Notebook: a minibinder for a Hydrogenophaga thioredoxin domain-containing protein

The target is a thioredoxin domain-containing protein from Hydrogenophaga.

Target sequence: MHPVPNTPLADRRQWLTLALITAITPLKAFAAGTDSPTTVAPTPALEGTNFSGQRIQLADHRNRVVLVLYWSTGCAVCRDKMRELRANLMGWHSQAFTLIGVNMDPRRQDWIDHERLVAQTVPVVQRFPSVWAGDADFRDTMGRPEQLPGARLIDKTGKLVETYRGRIPAEAWDRIAELL
Starting binder sequence: DEEFLREFDRLLEEMGEDEIENMYYRVKFLYRMYRREYKRSPGGPNAEELLEIIELFEEMIEMMEEYLRRMQQ

Co-folded model of the target and the binder:
């Protein structure tokens, strides 16, 4: 790579951006699995239909790490942390990782209104599949969390490996990286 | 590199909150990927280089966290 030039601020931003791009080139050579427990609970199932009418099934995401987020629009902690979560997703969208949102609002229209707002205001790389837990075709063998927000982390083989209560901690992202 | 970090600090002083936040999550993602690579091969041929990059990202992350903390108060 080139040495850092003595140039105006705009050129320094371009140089730092190029340096960061160069640093990420080796990431595509990353490989290897992680050690998983040999004894596992029954394989979880999660099924639902998203805002666009597409079927979402956890079983279709083998070979991907999945984080299932349980939330509602009436949950202040969920709303406060949603912007942070979406900013965090920008880097992860290129990885073998999927976030699935399970909306727990009592009224379907609240979920619909939220999904419409996301479609209008949120960049694609910060979006995630979402299902409404009140739909008749919704199934979830992992059970409803006691409190919102909650999350469940599922490895590439479809096994539940972690449960989070409350905001998603920074350690969850470390765990996700390990499972890729 | 101390020179790189000084230039990075000067850049942060001129960036808006949204720009810093976007870079922050980008760097945290890279940091996690490099740390994962190191953990998978700590005695590998690139271990020293990976550690240097990881340490650089840690410094950048701390700097960005400081700026964001001040901007969000």
């Amino acid at each position: 790579m080139h040495p850092v030039p003595n140039t105006p601020l705009a050129d320094r931003r371009q140089w730092l951006t190029l340096a960061l791009i160069t640093a990420i080139t080796p990431l595509k050579a990353f490989a290897a699995g992680t050690d998983s427990p040999t004894t596992v609970a029954p394989t979880p199932a999660l099924e639902g239909t998203n805002f666009s009418g597409q079927r979402i099934q956890l079983a279709d995401h083998r070979n991907r790490v999945v984080l299932v987020l349980y939330w509602s629009t009436g949950c202040a902690v969920c709303r406060d942390k949603m912007r942070e979560l979406r900013a965090n997703l920008m880097g992860w969208h290129s990885q073998a990782f999927t976030l699935i949102g399970v909306n727990m609002d009592p009224r379907r229209q609240d979920w619909i209104d939220h999904e419409r707002l996301v479609a209008q205001t949120v960049p694609v790389v910060q979006r995630f599949p979402s299902v409404w837990a009140g739909d008749a075709d919704f199934r979830d063998t992992m059970g409803r969390p006691e409190q919102l927000p909650g999350a469940r982390l599922i490895d590439k083989t479809g096994k539940l490996v972690e449960t989070y209560r409350g905001r998603i901690p920074a350690e969850a992202w470390d765990r996700i990286a390990e499972l890729l | 590199d101390e020179e790189f970090l000084r230039e990075f600090d000067r850049l942060l002083e001129e960036m808006g909150e949204d720009e810093i936040e976007n870079m922050y999550y980008r760097v945290k993602f890279l940091y996690r990927m490099y740390r994962r690579e190191y953990k998978r091969s700590p005695g590998g041929p690139n271990a020293e280089e990976l550690l240097e990059i990881i340490e650089l990202f840690e410094e950048m992350i701390e700097m960005m966290e400081e700026y964001l903390r001040r901007m969000q108060q």

The structures and the binding outcomes below are all computed, the outcomes being estimated from predicted interfaces, and none of this has been measured in a laboratory.

1. The starting design is the first reference, and step 1 makes two substitutions together, L11E and M23E. L11 sits on the binder's helix 1, where its greasy side chain rests against the target's R13 and L16. M23, on helix 2, has no lasting contact with the target. With both changes in place the design is a better predicted binder, and it becomes the new reference. The binder shifts in its modelled pose, and E11 and E23 now each form a salt bridge with the target's R13, while E11 also lies against L9. Elsewhere, F4 comes to rest on R12, R26 hydrogen-bonds to T17, and R10 no longer sits close to the like-charged R12. A likely reason is charge: this patch of the target is positive, and two acids suit it better than two greasy side chains. The pair was changed together, so neither can claim the gain alone.

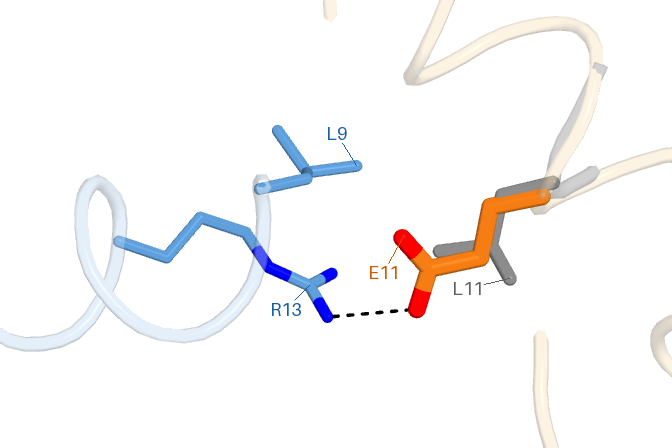
Close-up of L11E, with the old binder laid onto the new pose: the old side chain is gray, the new one orange, and the target's L9 and R13 blue. Throughout, dashed lines are the polar contacts of just the one model drawn; some don't hold up in repeat predictions, and the text doesn't count them.

2. Step 2 tries E37Q on helix 2. In the reference, E37 only grazes the target's I24 and P26. The substitution removes the negative charge but keeps nearly the same size and shape. The modelled interaction stays about level, so the reference is unchanged. Q37 settles somewhat more firmly against I24 and makes no other lasting contact. Since E37 had no charged partner on the target, losing its charge probably costs little.

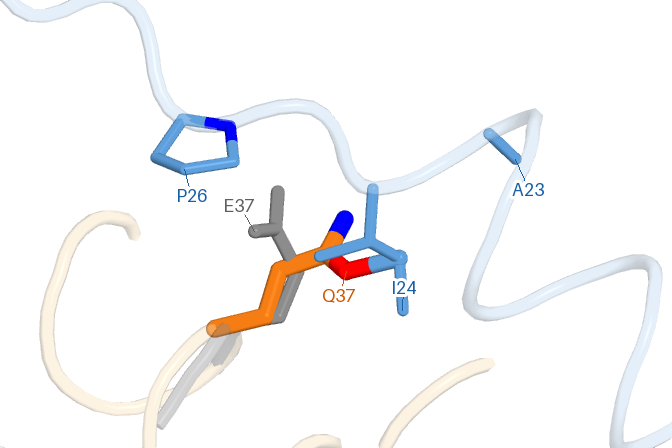
Close-up of E37Q, with the target's A23, I24 and P26.

3. The next substitution is K39M, further along helix 2. K39 forms a salt bridge with the target's E178, and methionine offers a side chain of similar length without the charge. The variant ranks lower than the reference, which therefore stays in place. M39 has no lasting contact with the target. The plain reading is that a positive charge is useful beside E178, and that an uncharged chain cannot replace it.

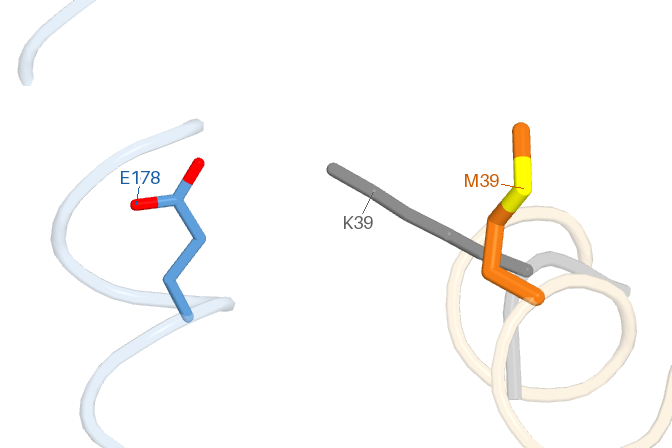
Close-up of K39M, with the target's E178.

4. Step 4 is R36K, which keeps the positive charge but changes the group that carries it. R36, on helix 2, lies against the target's A177 and L180, and its side chain hydrogen-bonds to the backbone of both. The substitution is predicted to weaken binding, and the reference stands. K36 still covers A177 and L180 and still bonds to the backbone of L180, but the bond to A177 is gone. The neighboring R40 also loses its own bond to the backbone of L180. Arginine can form more hydrogen bonds than lysine, which may be why charge alone is not enough here.

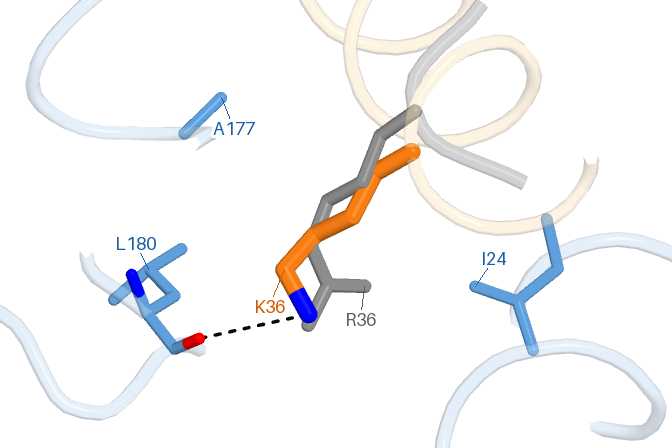
Close-up of R36K, with the target's I24, A177 and L180.

5. Step 5 turns to that neighbor with R40A. In the reference, the side chain of R40, near the end of helix 2, hydrogen-bonds to the backbone of the target's L180. Alanine cuts the side chain back to a single carbon. The result is computed to be unfavorable, and R40 is kept. A40 has no lasting contact with the target, and such a short, nonpolar side chain cannot form the hydrogen bond that arginine made. The loss of that bond is the likely cost.

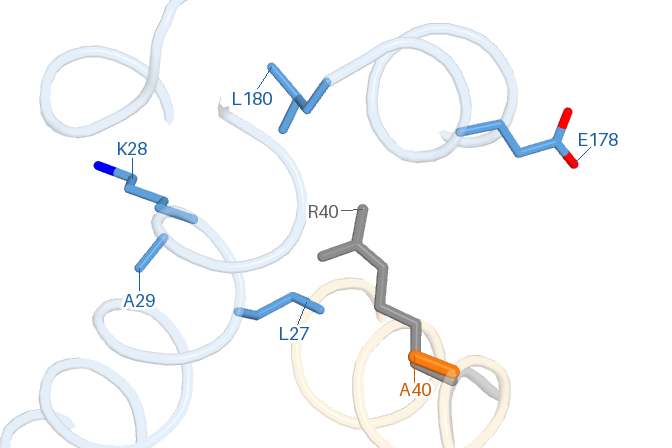
Close-up of R40A, with the target's L27, K28, A29, E178 and L180.

6. Two substitutions come together in step 6: N22Y on helix 2 and F57V on helix 3. N22 rests against the target's M90, and F57 against its L16. The first change puts in a large aromatic ring; the second takes one away. Together they make a poorer predicted binder, so neither is carried forward. Y22 still touches M90, whereas V57 reaches nothing lasting on the target. R32, elsewhere on helix 2, also loses its hydrogen bond to the backbone of A170. The smaller valine may leave L16 less well covered, but no variant here separates the two changes, so the loss can't be assigned to either.

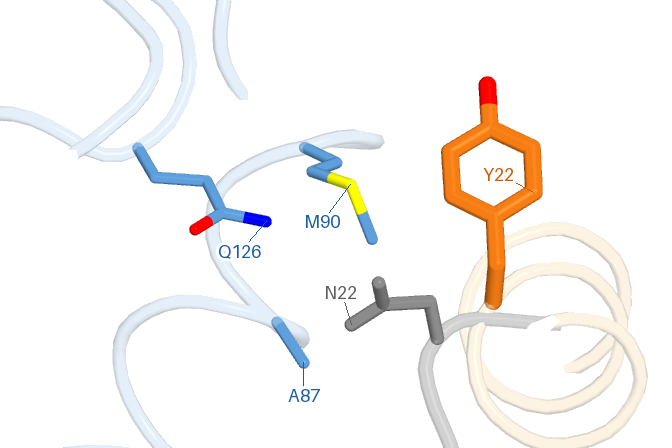
Close-up of N22Y, with the target's A87, M90 and Q126.

7. Step 7 returns to position 36 with R36Y. The reference arginine still lies over the target's A177 and L180 and bonds to the backbone of both. Tyrosine brings an aromatic ring and a hydroxyl but no positive charge. The design ranks much lower, and the reference does not move. The prediction no longer settles on a dependable placement for the binder, so no new contacts can be read for Y36. Taken with R36K, this suggests that the position needs arginine's particular mix of charge and hydrogen bonding, though the contacts cannot show how the tyrosine fails.

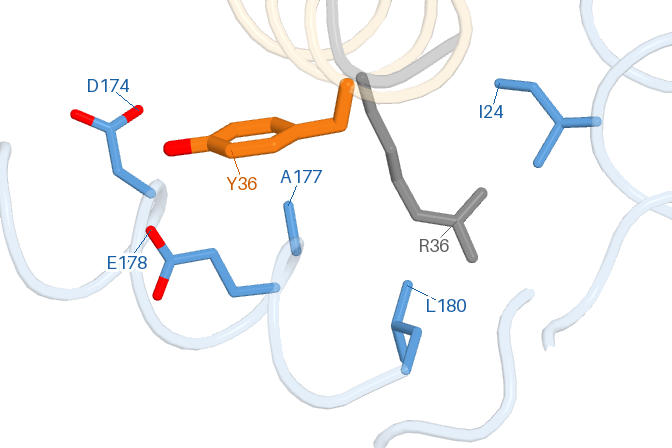
Close-up of R36Y, with the target's I24, D174, A177, E178 and L180.

8. The substitution in step 8 is L30T, in the middle of helix 2. L30 lightly touches the target's T17 and L20. Threonine is smaller and more polar. With it, the modelled interaction gets weaker, and L30 stays in the reference. T30 does rest on L20, and M60 gains a contact with R13. Against that, R26 loses its hydrogen bond to T17, and Y34 loses its bond to the backbone of L20. A smaller, more polar side chain is probably a poorer match for a greasy neighbor such as L20, and the lost bonds nearby may add to the cost.

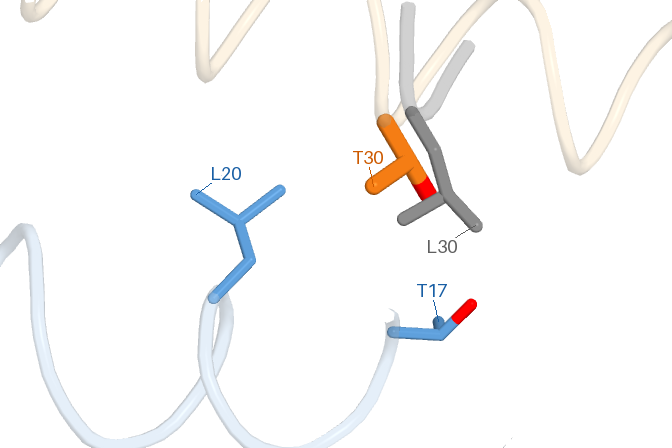
Close-up of L30T, with the target's T17 and L20.

9. Step 9 is R32M on helix 2. R32 is busy in the reference: it forms a salt bridge with the target's D174, lies against W173 and D174, and hydrogen-bonds to the backbone of A170. Methionine is also long, but it has no charge and cannot make that hydrogen bond. The change is predicted to weaken binding severely, and R32 is retained. As with R36Y, the model gives no reliable placement from which to read contacts for M32. Losing the positive charge beside D174 is the likeliest reason.

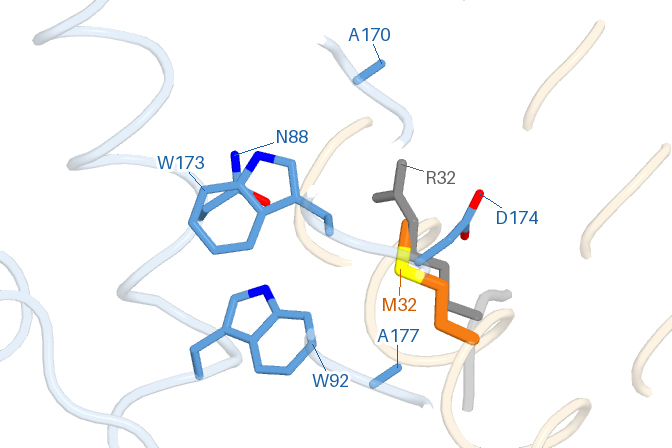
Close-up of R32M, with the target's N88, W92, A170, W173, D174 and A177.

10. S41A is the substitution in step 10, in the loop after helix 2. S41 has no lasting contact with the target, and alanine differs from it only by losing a small hydroxyl. The variant ranks level with the reference, which stays as it was. A41 makes no lasting contact either, so there is little at this position for the change to disturb.

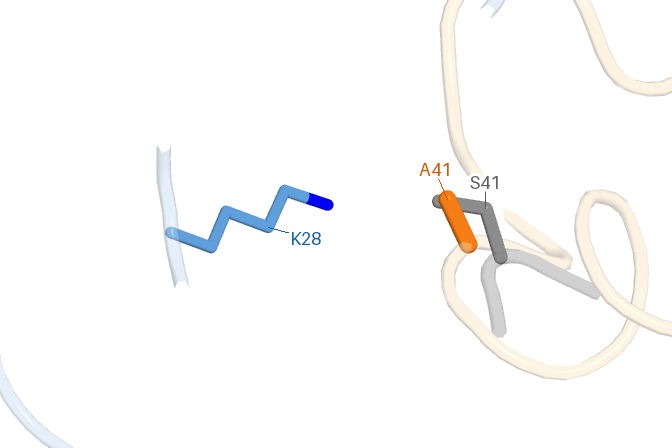
Close-up of S41A, with the target's K28.

11. Step 11 makes the substitution R26Y on helix 2. R26 hydrogen-bonds to the target's T17, but it also sits close to R13, which carries the same positive charge. Tyrosine removes that charge and supplies a flat aromatic ring. The design ranks higher, and Y26 joins the reference. Y26 keeps the hydrogen bond to T17 and now rests on R13 and G91. Around it, E11 moves its salt bridge from R13 to R12, and M15 and E23 come to lie against L9. Relief from the repulsion between two arginines, with a ring covering R13 instead, is a reasonable explanation.

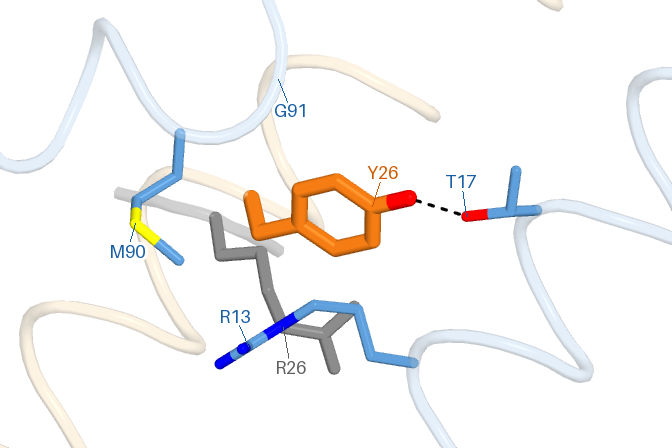
Close-up of R26Y, with the target's R13, T17, M90 and G91.

12. Step 12 pairs E11D on helix 1 with Y26D on helix 2. In the current reference, E11 forms a salt bridge with the target's R12, while Y26 covers R13 and G91 and hydrogen-bonds to T17. Aspartate keeps the charge at position 11 on a shorter side chain; at position 26 it replaces a ring with a small acid. The pair is computed to be strongly unfavorable, and both residues revert. No trustworthy placement emerges, so the new contacts are unknown. Losing the ring's broad contact could matter, as could the shorter reach at 11, but the two effects cannot be told apart.

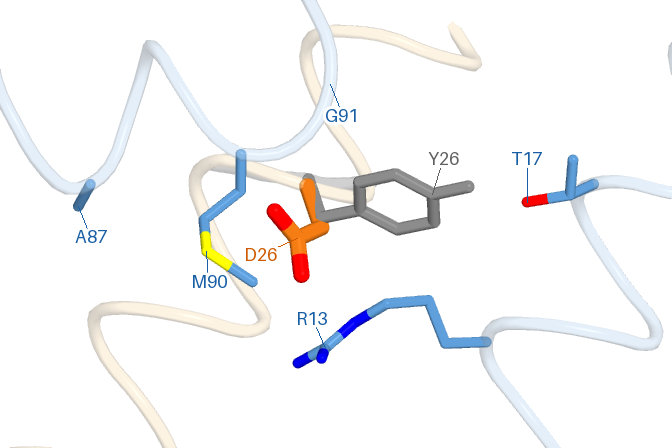
Close-up of Y26D, with the variant laid onto the earlier design's pose and the target's R13, T17, A87, M90 and G91.

13. In step 13 the substitution is E19Q, near the start of helix 2. E19 just brushes the target's L9. Glutamine is almost the same size but neutral. The predicted ranking hardly moves, and the reference keeps E19. Q19 has no lasting contact, and the model also loses the salt bridge between E11 and R12 and the contact between L30 and L16. Why those losses leave the ranking level is not clear from the contacts.

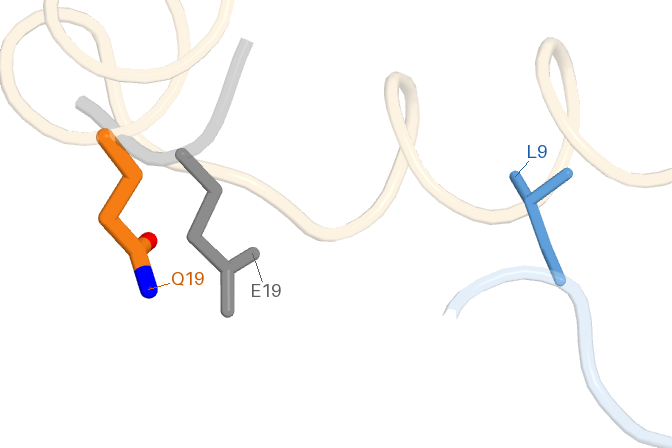
Close-up of E19Q, with the target's L9.

14. Step 14 combines four substitutions: E19Q again, with N22D and Y34N on helix 2 and N46R in a loop. E19 brushes L9, N22 lightly touches the target's R83, A87 and Q126, and N46 grazes A23. Y34 does more, lying against L20 and hydrogen-bonding to the backbone of A19 and L20. The combination is predicted to strengthen binding, and all four changes enter the reference. D22 forms a salt bridge with R83, and R46 hydrogen-bonds to the backbone of A19. N34 keeps only a faint touch on A19 and L20, and Q19 has no lasting contact. The new acid beside R83 is a plausible contributor. E19Q alone made little difference in step 13, but the other three changes were never separated.

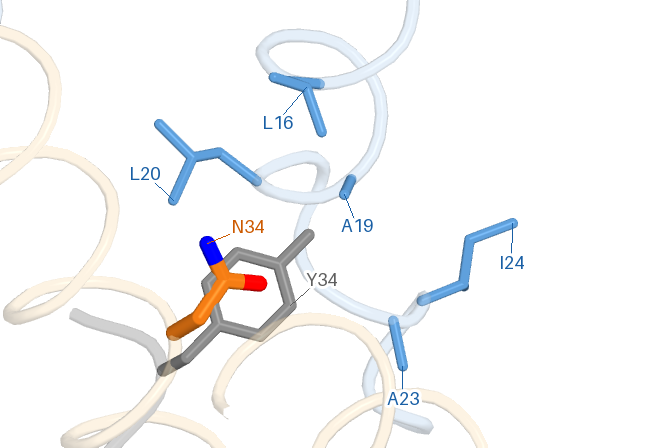
Close-up of Y34N, with the target's L16, A19, L20, A23 and I24.

15. Step 15 goes back to position 37 with E37D. E37 barely meets the target's T22, and aspartate keeps the charge on a side chain one carbon shorter. This variant is a better predicted binder, and D37 enters the reference. D37 rests on A23, D22 adds a contact with M90, and R40 hydrogen-bonds to the backbone of E178. In exchange, R36 loses its contact with L180 and its bond to that residue's backbone, and R46 loses its bond to A19. With gains and losses this mixed, the contacts do not really explain the improvement.

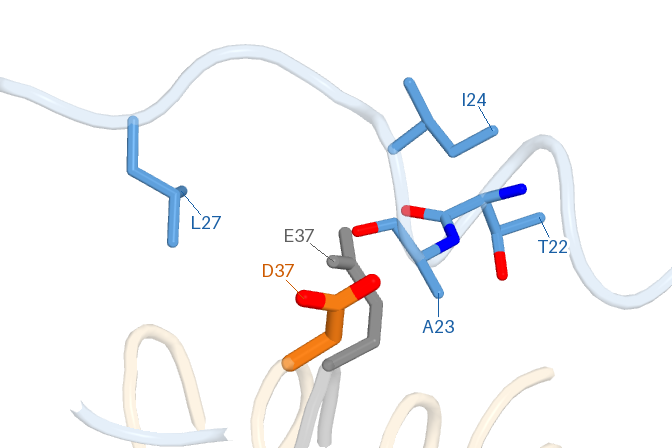
Close-up of E37D, with the target's T22, A23, I24 and L27.

The design from step 15 is the best overall, and it ranks far above the starting design. It carries L11E, E19Q, N22D, M23E, R26Y, Y34N, E37D and N46R.

Final binder sequence: DEEFLREFDRELEEMGEDQIEDEYYYVKFLYRMNRRDYKRSPGGPRAEELLEIIELFEEMIEMMEEYLRRMQQ

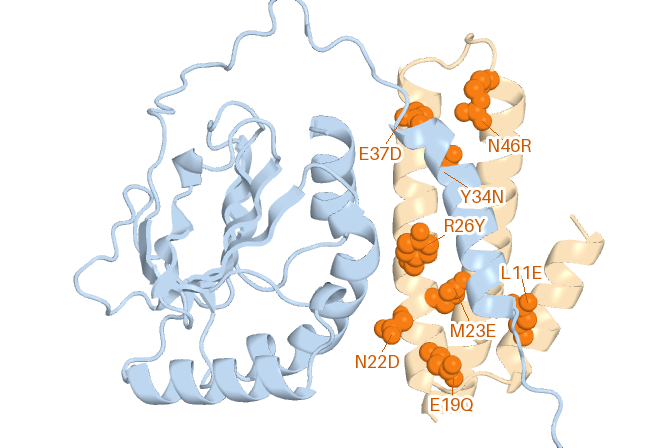
The whole final complex, with the target in pale blue, the binder in pale orange, and the side chains that differ from the start as orange spheres.

What this target wants, as far as the predictions go, is a binder that matches its charges at both ends of the interface. Around the target's R12, R13 and R83, they favor acids: E11, E23 and D22 all form salt bridges in the final model, although each arrived with other changes. Y26 does well there too, its ring lying over R13 where an arginine faced a like charge.

At the other end, near D174, A177 and E178, the predictions favor long, positive side chains that can also hydrogen-bond to the backbone. R32, R36 and R40 fill this role, and every replacement tried at them ranked lower. K39 also ranked above methionine, although its salt bridge with E178 is absent from the final model.

Between the two ends, greasy and aromatic side chains cover the surface. L30 ranked above threonine. F29 and M33 lie against W92 and L20, and Y25 against E84, A87 and N88, but these three were never varied. F57 still covers L16, though its one replacement came paired with another change.

Positions 19 and 41 tolerate small changes, and 37 accepts glutamine and does better with aspartate. The main things to avoid are neutral or shortened side chains in place of the arginines facing D174, A177 and E178, and extra positive charge beside R12 and R13.